Researcher: What is the target?

Modeller: A DUF309 domain-containing protein from Nautiliaceae, possibly just one domain of it. The site is mostly helical surface, mixing hydrophobic and charged side chains.

Researcher: The target sequence is: MNEFEKYKQYIINGQYFEAHEVLEEVWQELRKTDDEIQWAYKGLINAAVAMELKKRKRKEEVYKMVWGNFEKYRKFYELSEEIKKTAEFAEKYKPF

The starting binder is a nanobody, numbered sequentially along its chain like the target: QVQLQESGGGLVQAGGSLRLSCAASGNLASLNFMGWYRQAPGKEREFVASISSDGRTLYADSVKGRFTISRDNAKNTVYLQMNSLKPEDTAVYYCAVYELVVGSKLEEYYYWGQGTQVTVSS

Here is the predicted structure of the unmutated complex.
Amino acid sequence: MNEFEKYKQYIINGQYFEAHEVLEEVWQELRKTDDEIQWAYKGLINAAVAMELKKRKRKEEVYKMVWGNFEKYRKFYELSEEIKKTAEFAEKYKPF
Amino acid sequence: QVQLQESGGGLVQAGGSLRLSCAASGNLASLNFMGWYRQAPGKEREFVASISSDGRTLYADSVKGRFTISRDNAKNTVYLQMNSLKPEDTAVYYCAVYELVVGSKLEEYYYWGQGTQVTVSS
Repeated sequence: MNEFEKYKQYIINGQYFEAHEVLEEVWQELRKTDDEIQWAYKGLINAAVAMELKKRKRKEEVYKMVWGNFEKYRKFYELSEEIKKTAEFAEKYKPF
Repeated sequence: QVQLQESGGGLVQAGGSLRLSCAASGNLASLNFMGWYRQAPGKEREFVASISSDGRTLYADSVKGRFTISRDNAKNTVYLQMNSLKPEDTAVYYCAVYELVVGSKLEEYYYWGQGTQVTVSS
């Protein structure tokens, strides 16, 4: 099961922190490169972090700010069909 | 450790304007917001306005349309332009900063300034 399938499964289970970790591990290697796909990973990570912050009962302005980074990187979700579908999935879990 | 210094408070007649500034010393994490709270004598501290590092603003209903928050990210400075001031706006205004660091853990940090007095006379 690849990292995007794990990410989605963790989100389904309400394990938003674990969802961010799966992609964070891959992103740590990607950020050493000039590959634009790193920004798609960063966006998906921030979507999961926003969900987790709401689960932790943080103020709405906090997780709205973090969700704003998911929105900021939206153009990079077109870099692959799998990432595009993963971002569409994450949108269904928008925490506000 | 982040230190916050407010400036721009003072005495002004009702209907007047003031501009508050708050400079943060040191570097802020990329995910942050800066903002203002206020506290009138005998009342609880209340939210006034905030602006995130990506420019998203939020205002308390009591100040919408009269106050404008902005920031200069290069200077780590937040501004509050206060127009059409009312005696009810009289308070100590506090600069506040929130930082979020995302890594293997989620780390949250909160900082407060010492406050600046705003007095609006009728």

How are the designs judged?

Modeller: Each is compared with the best design so far, and both the structures and their outcomes are computed, not measured.

Researcher: The first replacement is E108A, in the binder's CDR3. The glutamate packs against target R58 and forms a salt bridge with it.

Modeller: This design is predicted to bind much worse, and has no reliable pose. Alanine has neither the charge nor the reach for R58, so that pairing probably helps anchor the loop.

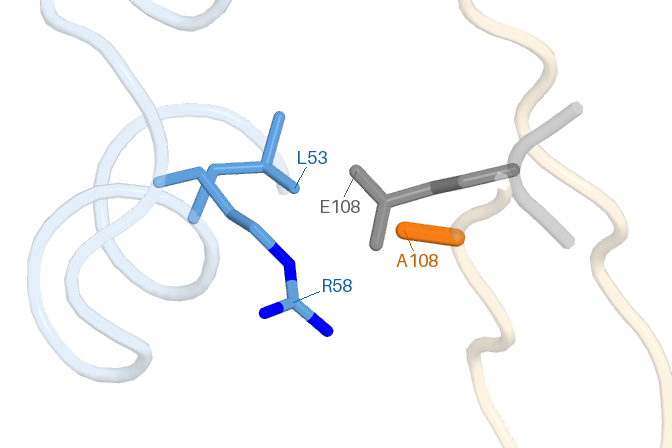
E108A near target L53 and R58, with the old side chain gray, the new one orange and target residues blue. Dashes in these pictures mark polar contacts in a single prediction; the text follows the consensus of the predictions, so the two can differ.

Researcher: What about L106P? This CDR3 leucine rests on target F17 and V49.

Modeller: Predicted binding is far worse, with no convincing placement. Proline probably covers less of that hydrophobic patch and constrains the loop's backbone.

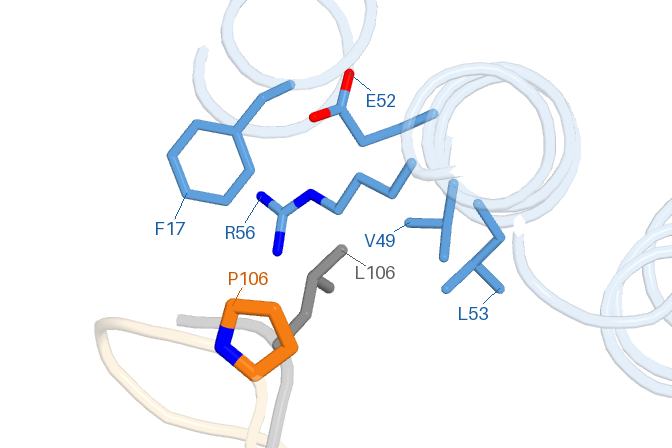
L106P, laid onto the earlier pose, near target F17 and V49.

Researcher: In CDR1, F33 lies against target E61, V62 and M65. How does F33R fare?

Modeller: It is predicted to bind much worse, and its position becomes uncertain. Although E61 offers an opposite charge, the valine and methionine likely make this spot too greasy for arginine.

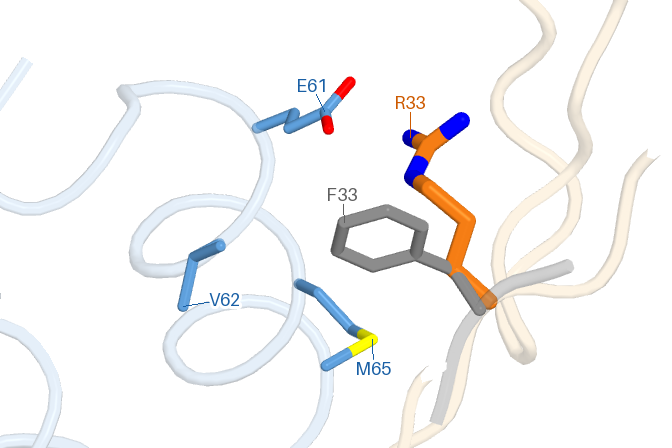
F33R with target E61, V62 and M65.

Researcher: And F33W, against those same three residues?

Modeller: The prediction is for worse binding. Tryptophan keeps M65 but loses E61 and V62, suggesting that its larger ring fits awkwardly.

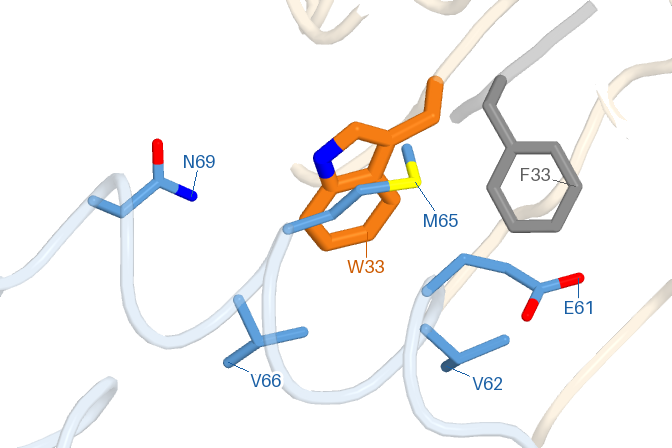
F33W with target E61, V62, M65 and N69.

Researcher: S104A changes a CDR3 serine that only grazes target F17 and E21.

Modeller: Predicted binding is essentially unchanged. Alanine brushes those two and H20, so the hydroxyl seems to contribute little. The starting design stays the best so far.

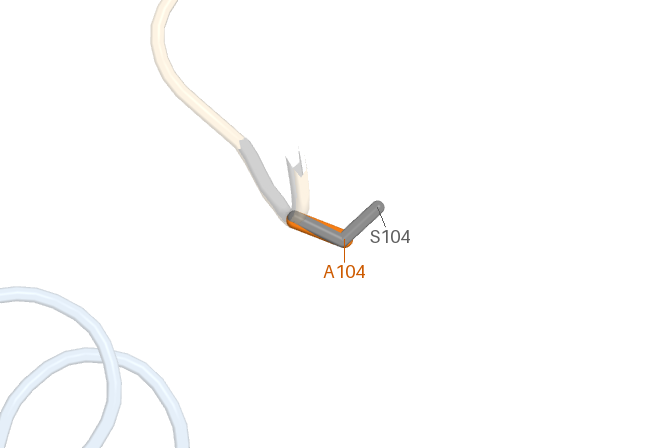
S104A, with no target residue close enough to be drawn.

Researcher: The binder's R56, in CDR2, lightly touches target K64. What does R56K do?

Modeller: It is predicted to bind worse, and the pose becomes unreliable. The charge is conserved, and such a faint contact doesn't explain the loss.

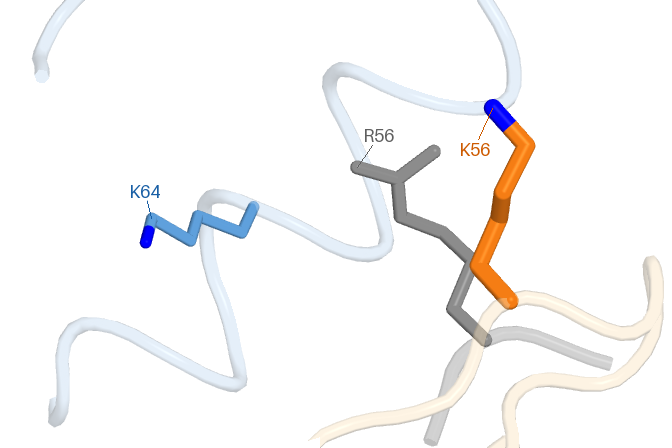
Binder R56K beside target K64.

Researcher: Back at the leucine on target F17 and V49, what about L106I?

Modeller: This one is predicted to bind better and becomes the best design so far. Isoleucine keeps both contacts and adds target H20 and E52, while binder L100 gains packing against target L53. Branching nearer the backbone may fit this patch more snugly and settle the loop.

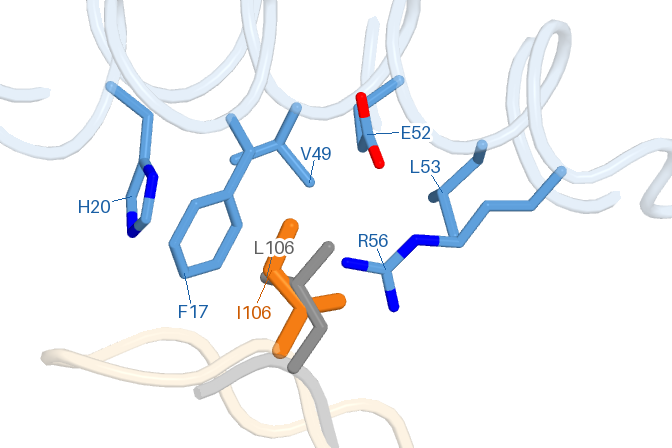
L106I among target F17, H20, V49 and E52.

Researcher: With I106 carried forward, consider D54S. This CDR2 aspartate just skims target M65.

Modeller: The design is predicted to bind far worse. Serine hydrogen-bonds to target N69 and packs against K72. Binder Y37 and F47 also gain target E61, and binder R56 gains G68. But binder L31, F33 and L100 lose their packing on M65, E61 and L53, respectively. The nanobody apparently shifts, and the new contacts don't repay the lost ones.

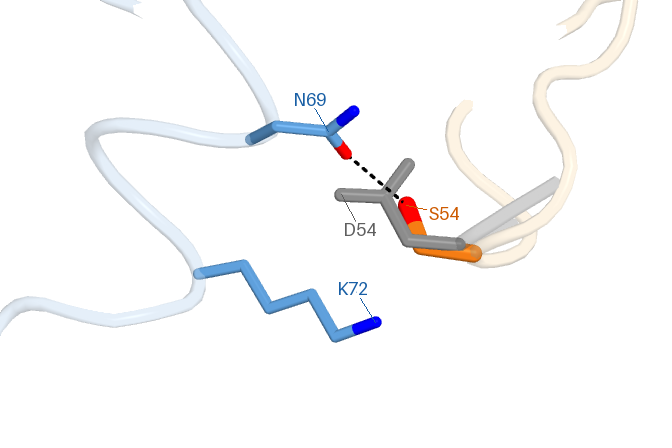
D54S near target N69 and K72, with the old binder laid onto the new pose.

Researcher: G103, in CDR3, makes a backbone hydrogen bond to target H20. What happens with G103A?

Modeller: Much worse binding is predicted. The hydrogen bond survives, so the contacts don't account for it. Perhaps the loop needs a backbone shape that glycine adopts most easily.

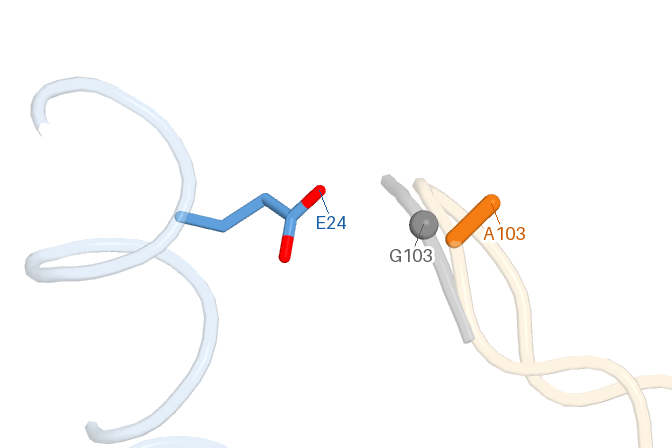
G103A near target E24.

Researcher: And G103H, at that same link to H20?

Modeller: It too is predicted to bind far worse, this time without a dependable pose. Both replacements suggest that the position tolerates side chains poorly.

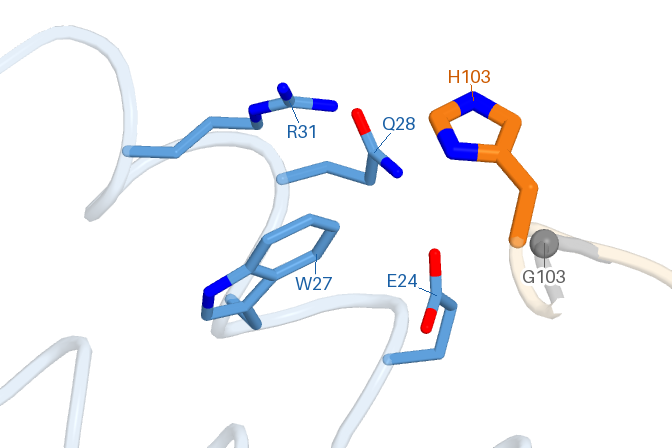
G103H near target E24, W27, Q28 and R31.

Researcher: S53Y replaces a CDR2 serine that has only a glancing contact with target M65.

Modeller: The design is predicted to bind about as well, and isn't kept. Tyrosine finds no lasting partner on the target, so its bulk probably goes unused.

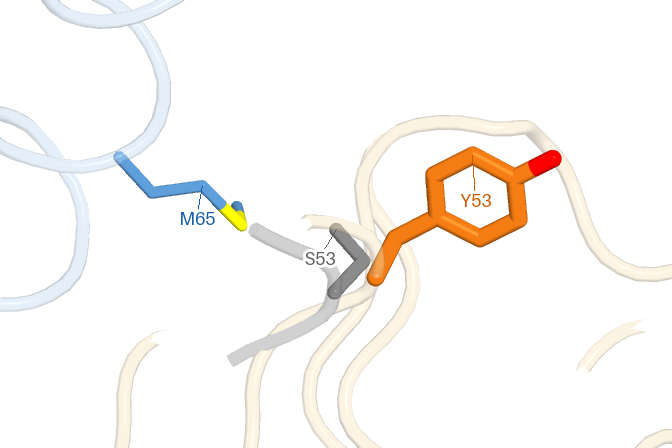
S53Y near target M65.

Researcher: What about S104M? In the best design so far, the serine brushes target F17, H20 and E21.

Modeller: Better binding is predicted, so M104 is carried forward with I106. Methionine lies against target E21, E24 and E25. Glutamates have nonpolar stems beneath their charged tips, and a long, flexible side chain can plausibly rest along them.

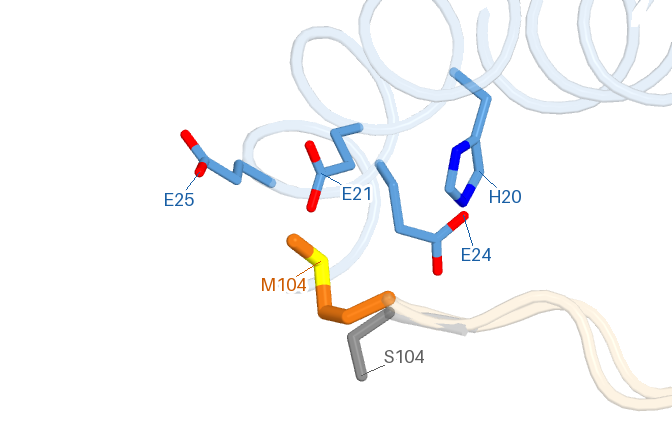
S104M with target H20, E21, E24 and E25.

Researcher: Then M104L, replacing the methionine on those three glutamates?

Modeller: Leucine is predicted to bind worse. It retains only E24, probably because its shorter, branched chain cannot span the patch.

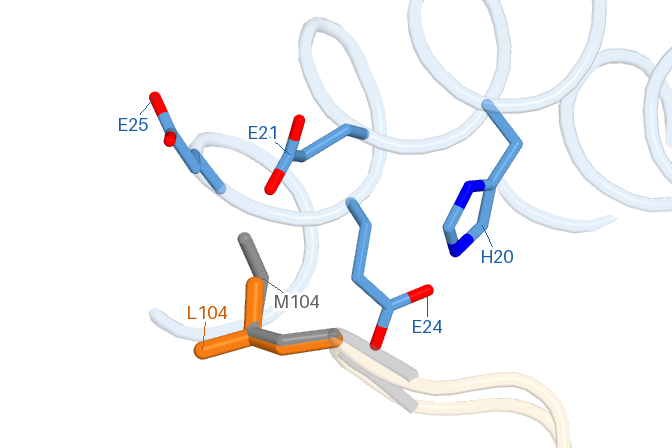
M104L with target H20, E21, E24 and E25.

Researcher: F33Y adds a hydroxyl to the ring lying on target E61, V62 and M65.

Modeller: Predicted binding stays about level, so phenylalanine remains. Tyrosine keeps M65 and hydrogen-bonds to target N69, which may offset its loss of E61 and V62.

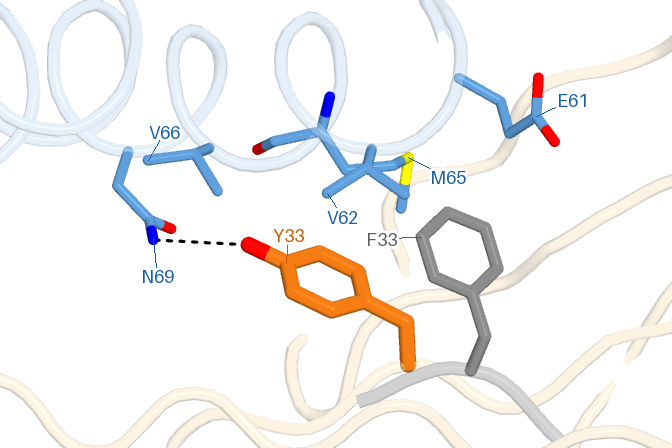
F33Y with target E61, V62, M65 and N69.

Researcher: In CDR3, L100 packs against target L53. How does L100R do?

Modeller: It is predicted to bind much worse, with no trustworthy placement. It likely puts a charge where two hydrophobic side chains were shielding each other from water.

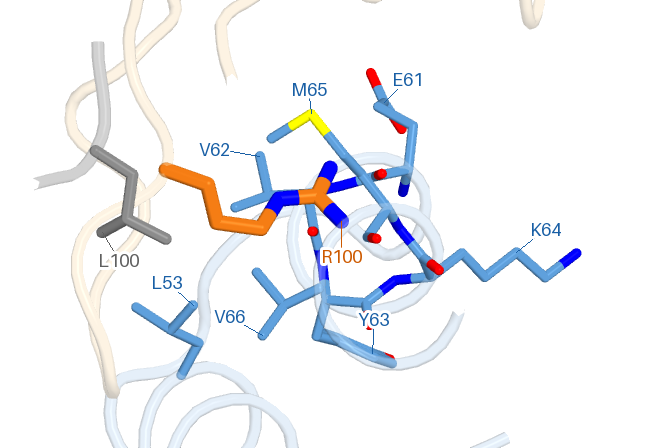
L100R, laid onto the earlier pose, near target L53, V62 and V66.

Researcher: And F33I, again at the phenylalanine on target E61, V62 and M65?

Modeller: That design is predicted to bind better and takes over as the best so far. Isoleucine holds all three contacts, while binder S50 gains a hydrogen bond to E61 and binder D54 packs against M65. A smaller hydrophobic side chain may let CDR2 move closer.

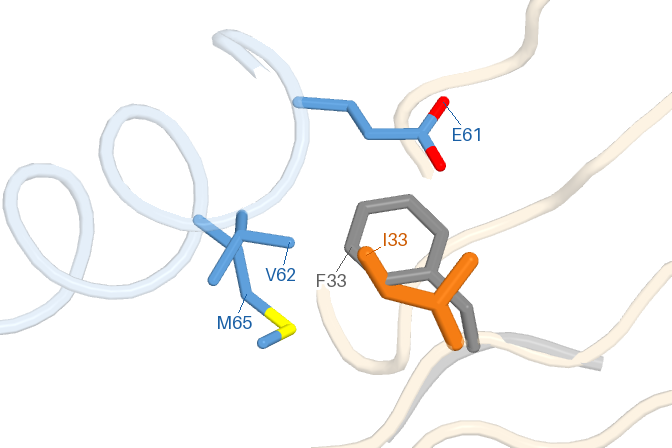
F33I with target E61, V62 and M65.

Researcher: L31G removes a CDR1 side chain that sits on target M65.

Modeller: Here the prediction is worse binding. Glycine scarcely reaches M65, and binder D54 loses its packing there too. The leucine probably supports the group of residues around that methionine.

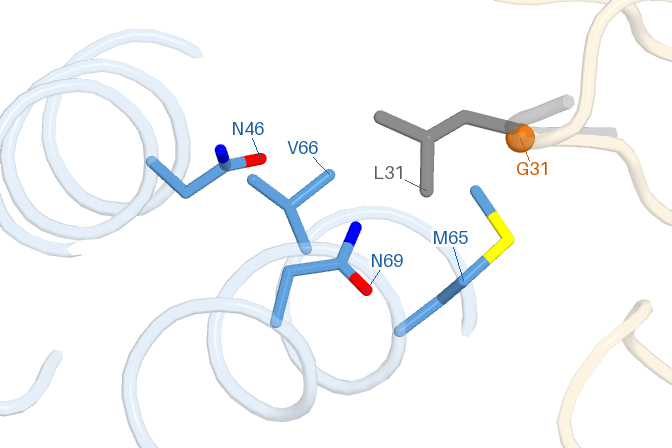
L31G near target N46, M65, V66 and N69.

Researcher: What about I106N? The isoleucine contacts target F17, H20, V49 and E52.

Modeller: Predicted binding is far worse, and no clear pose emerges. Asparagine is similar in size but polar, so it likely suits F17 and V49 poorly.

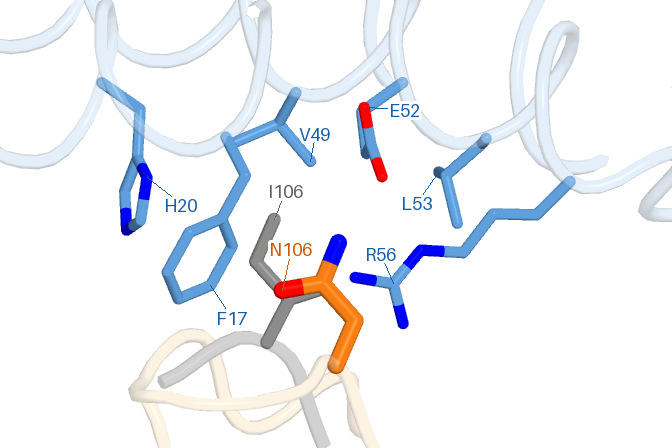
I106N among target F17, H20, V49 and E52.

Researcher: Which design is best overall?

Modeller: The one combining F33I, S104M and L106I. It has a confidently modelled interface and is predicted to bind far better than the start. Its sequence is: QVQLQESGGGLVQAGGSLRLSCAASGNLASLNIMGWYRQAPGKEREFVASISSDGRTLYADSVKGRFTISRDNAKNTVYLQMNSLKPEDTAVYYCAVYELVVGMKIEEYYYWGQGTQVTVSS

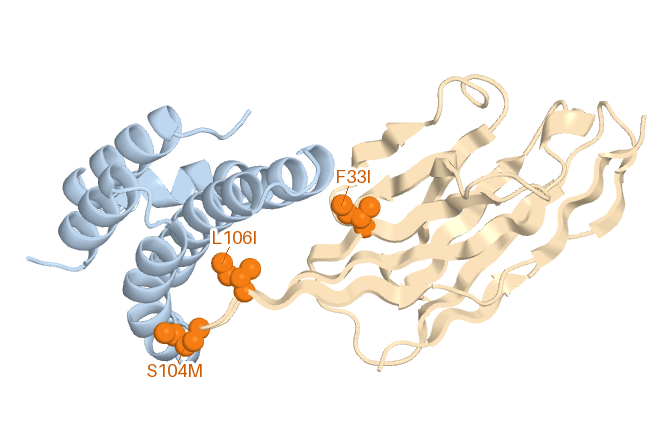
The final complex, target pale blue and binder pale orange, with side chains that differ from the start as orange spheres.

Researcher: So what does this target want from a binder?

Modeller: The predictions favor well-fitted hydrophobic side chains: isoleucine at binder 106 on target F17 and V49, leucine at 100 on L53, and isoleucine at 33 with leucine at 31 around M65. At binder 104, they favor methionine's reach across target E21, E24 and E25.

They also favor keeping binder E108, which in the final model forms salt bridges with target R56 and R58, and binder G103, whose backbone bonds to H20. The binder's D54 and R56 are best left alone, though their roles are less clear.

They disfavor arginine at binder 33 or 100, tryptophan at 33, proline or asparagine at 106, a side chain at 103, and removing the one at 31.